# Tuning a nanobody against phosphoribosyl-ATP pyrophosphatase

A tyrosine, set where a loop meets a helix, is the landmark of a largely acidic site on phosphoribosyl-ATP pyrophosphatase from Bacillota. All structures here, and all gains or losses in binding, are computed rather than measured.

Target: MLETLYQEALKRKKEPKEGSYTSYLYDKGLDKILKKVGEEATEVVIAAKNADKNEMANETADLLYHLAVALVETGVSLEEVETVLQARQGKQSRIHDRPEIDHY

Starting nanobody: EVQLVESGGGLVQPGGSLRLSCAASGFTISNYYMAWYRQAPGKGRELVAGIYSDGGIDYADSVKGRFTISRDNAKNTLYLQMNSLRPEDTAVYYCAAGYSHLRVKLRDISYWGQGTLVTVSS

Modelled complex:
């Protein structure tokens, strides 16, 4: 599902279309895309606080969509995000396992 | 320049019908989300019906089965056929356009017409 959103966002960046919301977002640029991410995240909070299951699902879908566009625009692959998550899954019982050489 | 010009509003008796038109210029309506919103006195604007670029259609629950949204891409014109009108349908009706995506909200509307008044009264 998130992979499908990501691939559709990639396709639209390569093949702009008049009237397409995704094309509009890329035309406006990163600041606009990030504003929408923040707005949809806020709507998720509101839907949850209102106990509105339908709106919660809709706003969560809107947030995921805009996050996918943001990943494409910033050049971060979905695989990079998944790699981070997989590494954390293996470390759930541990806090620090990285070497102390990160200040080079 | 984008323009949306509504017509077809007026006074009608309960149970009557009206057909609203919205002539669009400056863009191709088939590529956009096109919608009718309405605003009754003292209330906010609410969605009546919308049609997505892919042809998907949404209706407000209060108008389902009575109103039909359609478009004529050759004339670049959006329509709203309103049947079985009720006094609570009295409002200013606005043509709206936005960039098409899976879910378009009121705040995502980019262009508005000036509105056409529909009054349903005995």
């Amino acid at each position: 599902m998130l992979e499908t959103l990501y691939q559709e966002a990639l396709k639209r960046k390569k093949e702009p279309k008049e009237g397409s919301y995704t094309s509009y977002l890329y035309d406006k640029g990163l600041d606009k895309i990030l504003k929408k991410v923040g707005e949809e995240a806020t709507e998720v909070v509101i839907a949850a606080k209102n106990a509105d299951k339908n709106e919660m699902a809709n706003e969560t879908a809107d947030l995921l969509y805009h996050l996918a566009v943001a990943l494409v625009e910033t050049g971060v692959s979905l695989e990079e995000v998944e790699t981070v998550l997989q590494a954390r899954q293996g470390k759930q019982s541990r806090i620090h396992d990285r070497p102390e050489i990160d200040h080079y | 320049e984008v323009q949306l010009v509504e017509s077809g509003g007026g006074l009608v008796q309960p149970g009557g019908s009206l057909r609203l038109s919205c002539a669009a210029s400056g863009f191709t309506i088939s590529n956009y989300y096109m919608a009718w919103y309405r605003q009754a006195p003292g209330k906010g604007r609410e969605l009546v019906a919308g049609i997505y670029s892919d042809g998907g259609i949404d209706y407000a629950d209060s108008v389902k089965g009575r109103f039909t949204i359609s478009r004529d891409n050759a004339k670049n014109t959006l329509y709203l056929q309103m049947n079985s009108l009720r006094p609570e349908d009295t409002a200013v009706y606005y043509c709206a356009a936005g960039y098409s995506h899976l879910r378009v909200k009121l705040r995502d509307i980019s262009y508005w017409g000036q509105g056409t008044l529909v009054t349903v009264s005995s």

Numbering is sequential along each chain, not by an antibody scheme. The nanobody meets the target through two binding loops, CDR1 and CDR3. Each variant is built on the working design, the best so far.

## p.His101Phe, p.Arg103Gln and p.Arg107Thr

In CDR3, His101 rests against the landmark, target Tyr21. Binder Arg103 forms salt bridges with target Glu55, Glu59 and Asp62, and binder Arg107 with target Glu39, Glu40 and Glu43.

These substitutions yield a binder predicted to grip far less firmly than the starting design, with no reliable pose. Removing positive charges from an acidic interface is a plausible cause, though no single substitution can be blamed.

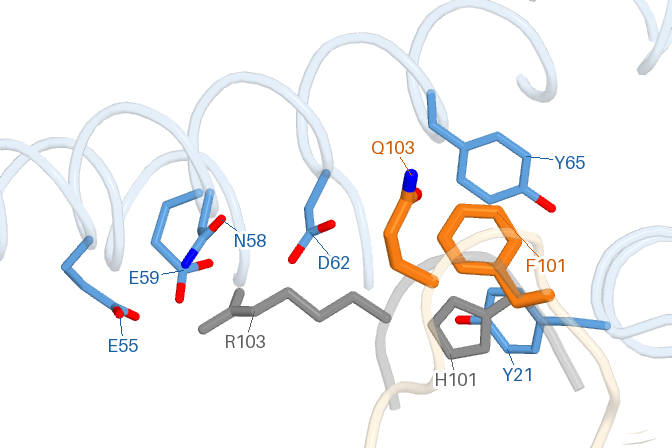
Binder p.Arg103Gln and p.His101Phe near target Tyr21, Glu55, Glu59 and Asp62, with old side chains gray, new ones orange and target residues blue. In every panel, a dashed line is a polar contact in that particular model; the discussion ignores those that don't recur across predictions.

## p.Phe27Leu and p.Ser100Ile

CDR1 Phe27 grazes target Glu18, while CDR3 Ser100 forms backbone-to-backbone hydrogen bonds with target Gly19 and Tyr21.

In the prediction, this variant underperforms the working design. Its placement is uncertain, so contacts cannot explain the decline.

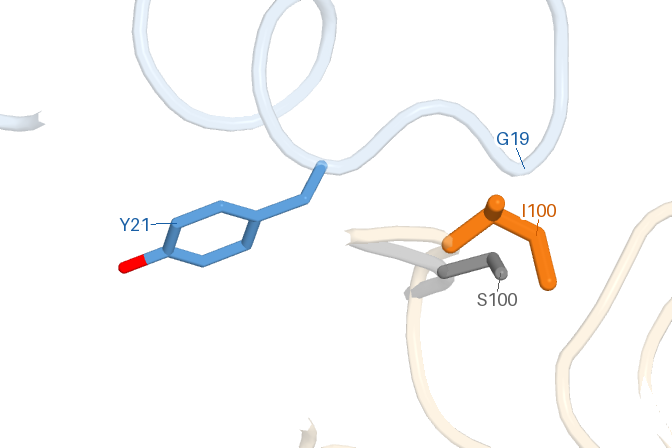
Binder p.Ser100Ile beside target Gly19 and Tyr21.

## p.Tyr99Asn and p.Arg103Asn

CDR3 Tyr99 lies across target Gly19, Ser20, Tyr21 and Tyr24. Binder Arg103 touches target Asn58 alongside its salt bridges.

With asparagine at both positions, the interface is expected to become much weaker. No dependable pose emerges. A short, neutral amide probably replaces neither a broad ring nor a long, charged side chain.

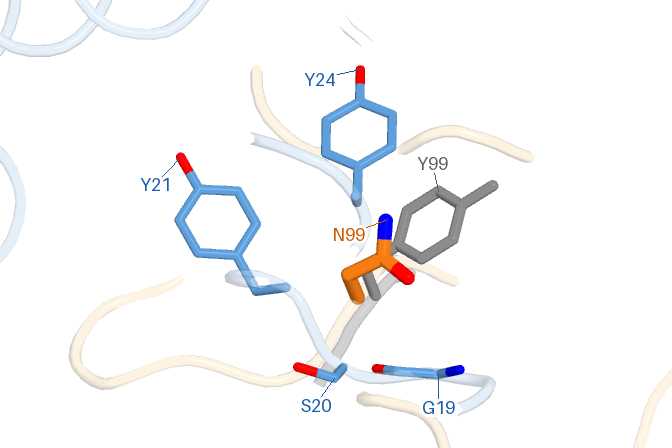
Binder p.Tyr99Asn with target Gly19, Ser20, Tyr21 and Tyr24.

## p.Gly56Ser and p.Leu102Tyr

Neither Gly56 in CDR2 nor Leu102 in CDR3 touches the target consistently.

Predicted binding is improved, and both substitutions enter the working design. Binder Ser56 still has no lasting contact, but Tyr102 hydrogen-bonds to target Glu8, which leucine's side chain cannot do. Tyrosine is the likelier contributor, although it is not tested alone.

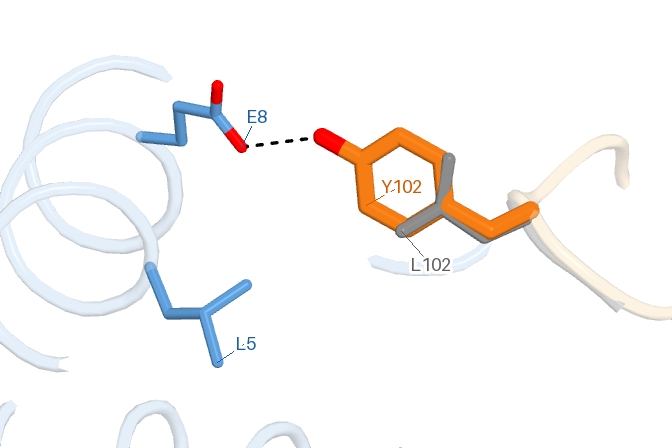
Binder p.Leu102Tyr near target Leu5 and Glu8.

## p.His101Phe

Binder His101 now sits against target Tyr21 and Tyr65.

It would seem that p.His101Phe leaves predicted affinity higher, and it is carried forward. Phenylalanine keeps both contacts and adds target His66; its larger, less polar ring probably suits these aromatic neighbors. The first variant included this same substitution, so a losing combination can conceal a useful change.

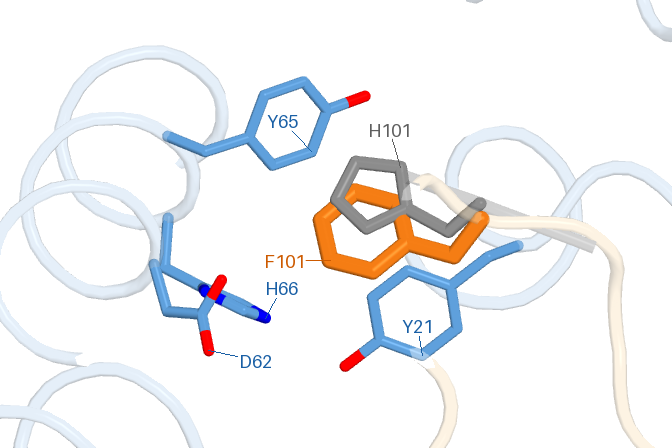
Binder p.His101Phe among target Tyr21, Asp62, Tyr65 and His66.

## p.Ser53Ala

CDR2 Ser53 has no persistent partner on the target.

Alanine yields a binder predicted to grip about as firmly, and it is not adopted. The position stays out of contact. Binder Arg103 loses its salt bridge to target Asp62, apparently at little cost.

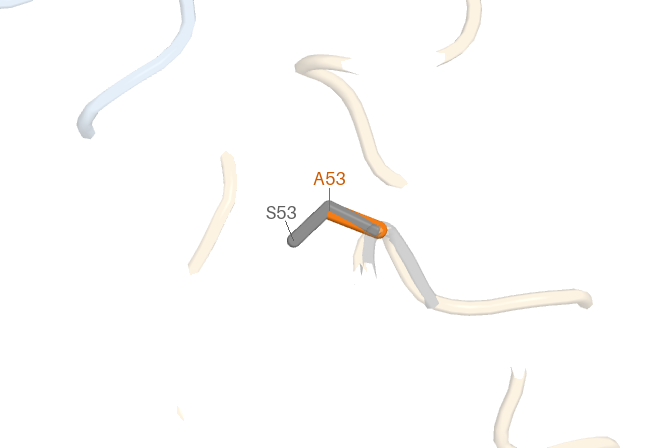
Binder p.Ser53Ala, with no target residue close enough to draw.

## p.Thr28Gln, p.Asn31Phe and p.Arg103Gln

CDR1 Thr28 has a backbone hydrogen bond with target Glu18, which binder Asn31 also hydrogen-bonds. Binder Arg103 pairs with target Glu55, Glu59 and Asp62.

As modelled, this variant falls far short of the working design and finds no convincing placement. Lost charge is again a suspect, but the CDR1 changes may also contribute.

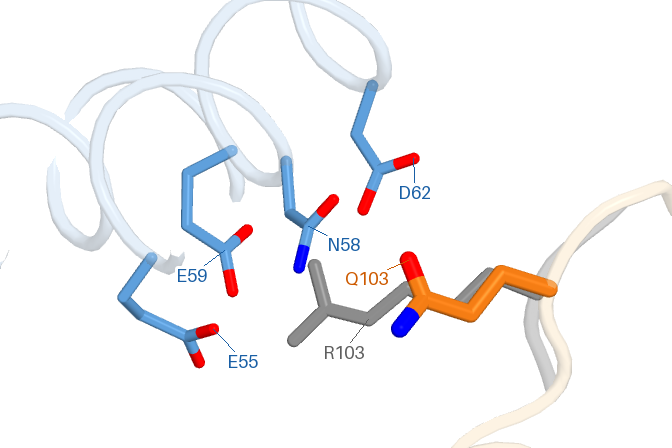
Binder p.Arg103Gln facing target Glu55, Asn58, Glu59 and Asp62.

## p.Asn31Asp, p.Tyr33Phe and p.Ser100Asn

In CDR1, Asn31 hydrogen-bonds to target Glu18, while Tyr33 makes no regular contact. Binder Ser100 holds the backbone of target Gly19 and Tyr21.

Under these substitutions, the modelled interface becomes stronger, and all three join the working design. Binder Asn100 preserves the backbone bonds, Asp31 only brushes target Glu18 and Gly19, and binder Tyr32 gains a hydrogen bond to that glutamate. The new bond may help, but the gain cannot be assigned to one substitution.

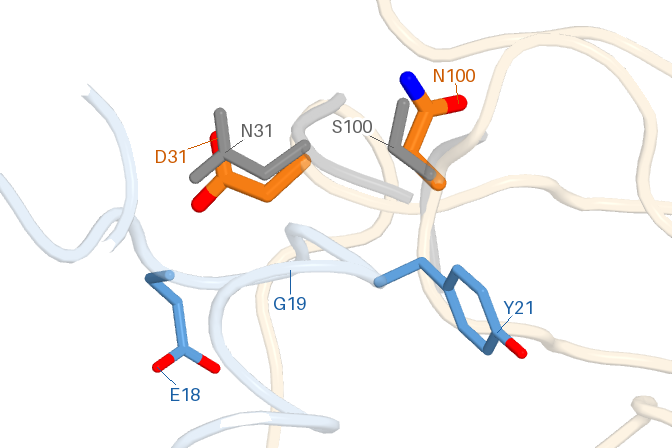
Binder p.Ser100Asn and p.Asn31Asp near target Glu18, Gly19 and Tyr21.

## p.Asn100Leu

Binder Asn100 pairs its backbone with target Gly19 and Tyr21.

Predicted binding of the leucine variant is severely impaired. The backbone bonds survive, while binder Arg107 loses both its bridge to target Glu40 and its proximity to target Lys36. These shifts do not readily explain so large a drop. Together with the earlier isoleucine variant, the result suggests that this position prefers small polar side chains to bulky hydrophobic ones.

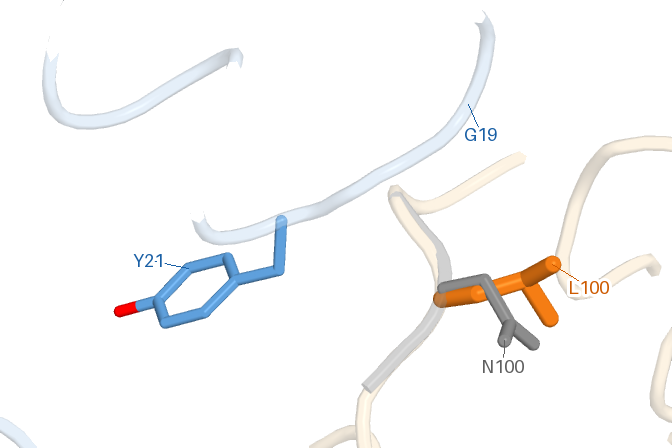
Binder p.Asn100Leu beside target Gly19 and Tyr21.

## p.Asp31Tyr and p.Asp108Thr

Binder Asp31 lightly touches target Glu18 and Gly19. CDR3 Asp108 forms a salt bridge with target Lys36, close to the like charges of target Glu39 and Glu40.

The pair appears to leave computed affinity much lower, with no trustworthy pose. Losing the bridge may outweigh any relief from repulsion, or the bulky tyrosine may fit poorly.

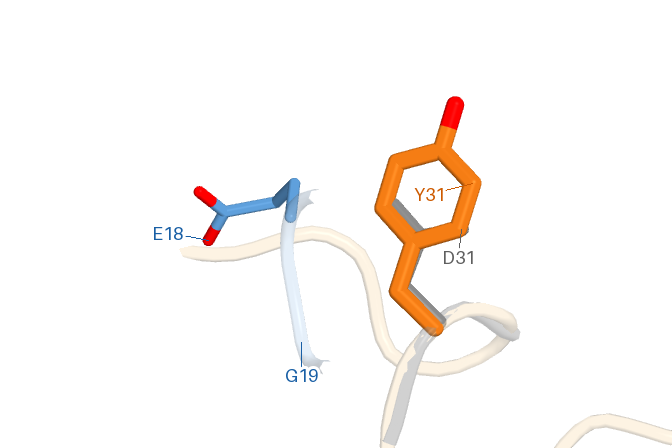
Binder p.Asp31Tyr near target Glu18 and Gly19, with the variant laid onto the earlier design's pose.

## p.Arg107Tyr

Binder Arg107 bridges to target Glu39, Glu40 and Glu43, despite the nearby positive charge of target Lys36.

Tyrosine yields a binder expected to hold on far less firmly. The ring still leans on target Glu43, but the salt bridges vanish. This acidic cluster seems to need an opposite charge, which packing cannot replace.

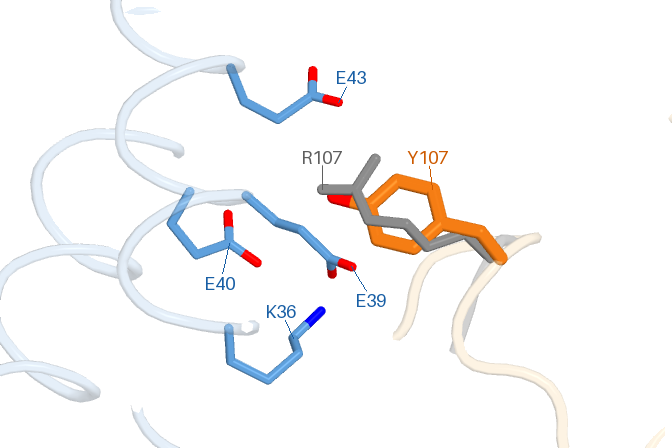
Binder p.Arg107Tyr with target Lys36, Glu39, Glu40 and Glu43.

## p.Phe101Leu, p.Tyr102Glu and p.Asp108Glu

Binder Phe101 contacts target Tyr21 and Tyr65. Binder Tyr102 also touches the latter and hydrogen-bonds to target Glu8, while binder Asp108 pairs with target Lys36.

This variant greatly underperforms the working design in the prediction and cannot be placed reliably. Possible causes include lost aromatic packing, repulsion between binder Glu102 and target Glu8, and an overlong acid at binder position 108.

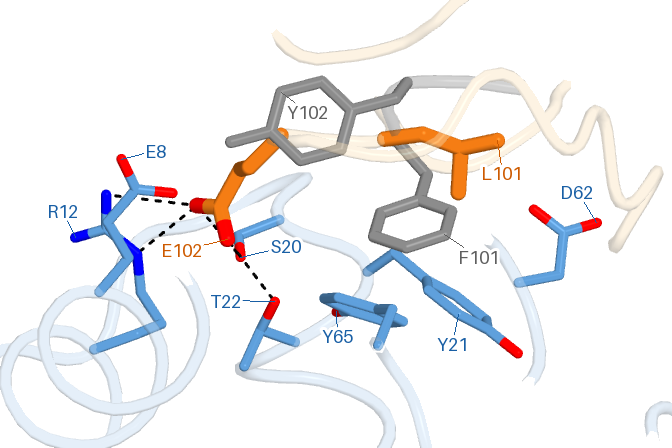
Binder p.Phe101Leu and p.Tyr102Glu near target Glu8, Arg12, Tyr21 and Tyr65.

## p.Tyr32His and p.Arg107Gln

CDR1 Tyr32 lies against target Glu18 and Gly19, hydrogen-bonding to the former. Binder Arg107 engages target Glu39, Glu40 and Glu43.

With these substitutions, the interface is predicted to weaken. Binder His32 retains only target Gly19, and binder Gln107 merely skims target Glu43. Either loss could matter; as with tyrosine, a neutral residue at binder position 107 cannot form salt bridges.

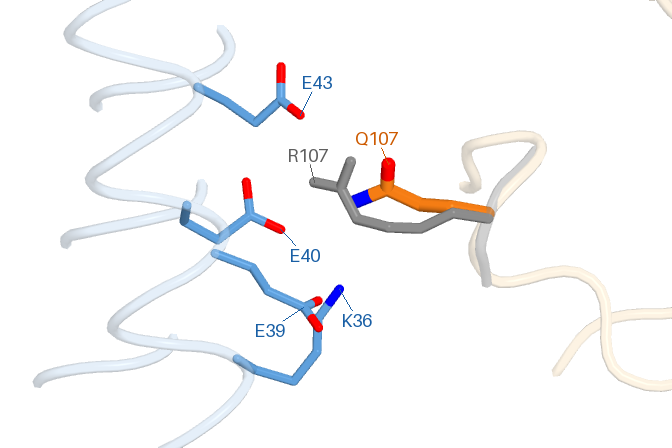
Binder p.Arg107Gln with target Lys36, Glu39, Glu40 and Glu43.

## p.Arg103His

Binder Arg103 reaches target Glu55, Glu59 and Asp62 while resting on target Asn58.

Modelled binding is impaired by histidine, which keeps no stable contact. It is probably too short and too seldom charged for these acids. This isolated change supports the suspicion raised by earlier combinations that the arginine matters.

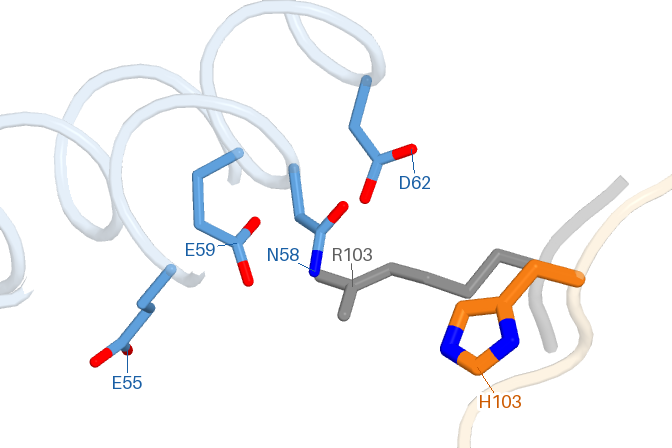
Binder p.Arg103His facing target Glu55, Asn58, Glu59 and Asp62.

## p.Asp31Ser and p.Tyr102Pro

Binder Asp31 grazes target Glu18 and Gly19, and binder Tyr102 engages target Glu8 and Tyr65.

It would seem that this pair leaves predicted affinity lower. Target Glu18 gains packing from binder Ser31 and a backbone hydrogen bond with binder Thr28, but loses its bond to binder Tyr32. Binder Phe101 picks up target Asp62, while binder Pro102 makes no lasting contact. The gains apparently fail to offset the losses, and proline may also constrain CDR3.

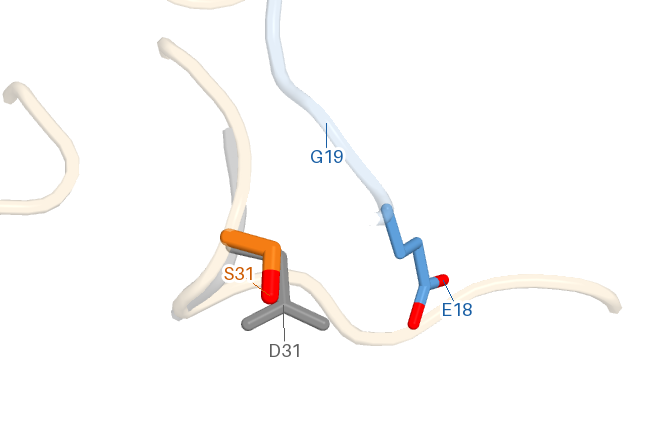
Binder p.Asp31Ser beside target Glu18 and Gly19.

## p.Phe101Leu and p.Arg103Asn

Binder Phe101 nestles against target Tyr21 and Tyr65, and binder Arg103 bridges to target Glu55, Glu59 and Asp62.

Replacing both yields a binder predicted to grip much less firmly, without a credible pose. Giving up aromatic packing and charge pairing together is the likely cost, though their shares are unknown.

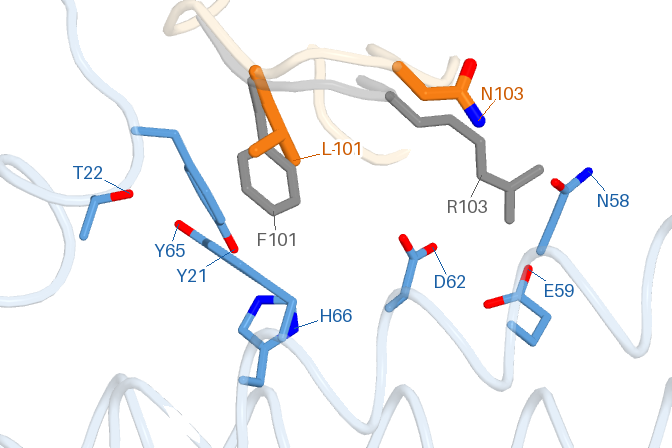
Binder p.Phe101Leu and p.Arg103Asn near target Tyr21, Glu59, Asp62 and Tyr65.

## The resulting design

The best design overall carries p.Asn31Asp, p.Tyr33Phe, p.Gly56Ser, p.Ser100Asn, p.His101Phe and p.Leu102Tyr. It is predicted to bind far better than the starting nanobody, with moderate confidence in the modelled interface.

Final nanobody: EVQLVESGGGLVQPGGSLRLSCAASGFTISDYFMAWYRQAPGKGRELVAGIYSDGSIDYADSVKGRFTISRDNAKNTLYLQMNSLRPEDTAVYYCAAGYNFYRVKLRDISYWGQGTLVTVSS

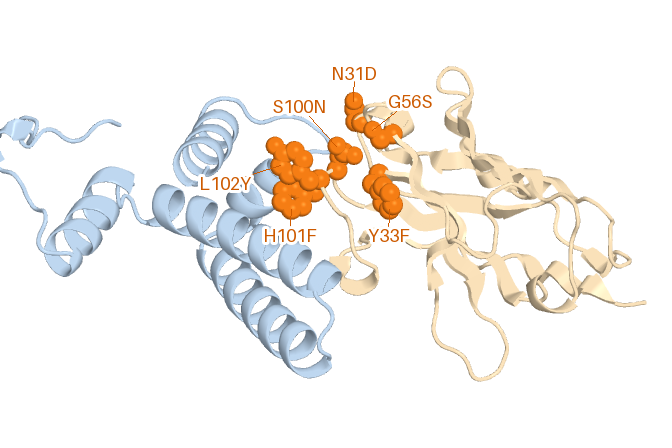
The whole final complex, with the target pale blue, the binder pale orange and side chains that differ from the start as orange spheres.

## What this target wants from a binder

The predictions favor a CDR3 that brings long, positive side chains to the acidic helices. Binder Arg103 and Arg107 each have support from a single substitution. Binder Lys105 bridges to target Glu40, Glu59 and Asp62 but is never varied, and binder Asp108, which complements target Lys36, is changed only in combinations.

They also favor aromatic rings around target Tyr21 and Tyr65: most clearly phenylalanine at binder position 101, with tyrosines at 99 and 102, the latter also bonding to target Glu8. Binder position 100 appears to suit a small polar residue such as asparagine, while binder Tyr32 holds target Glu18.

The predictions argue against neutralizing either arginine, placing a bulky hydrophobic residue at binder position 100, or stripping the aromatic rings from CDR3.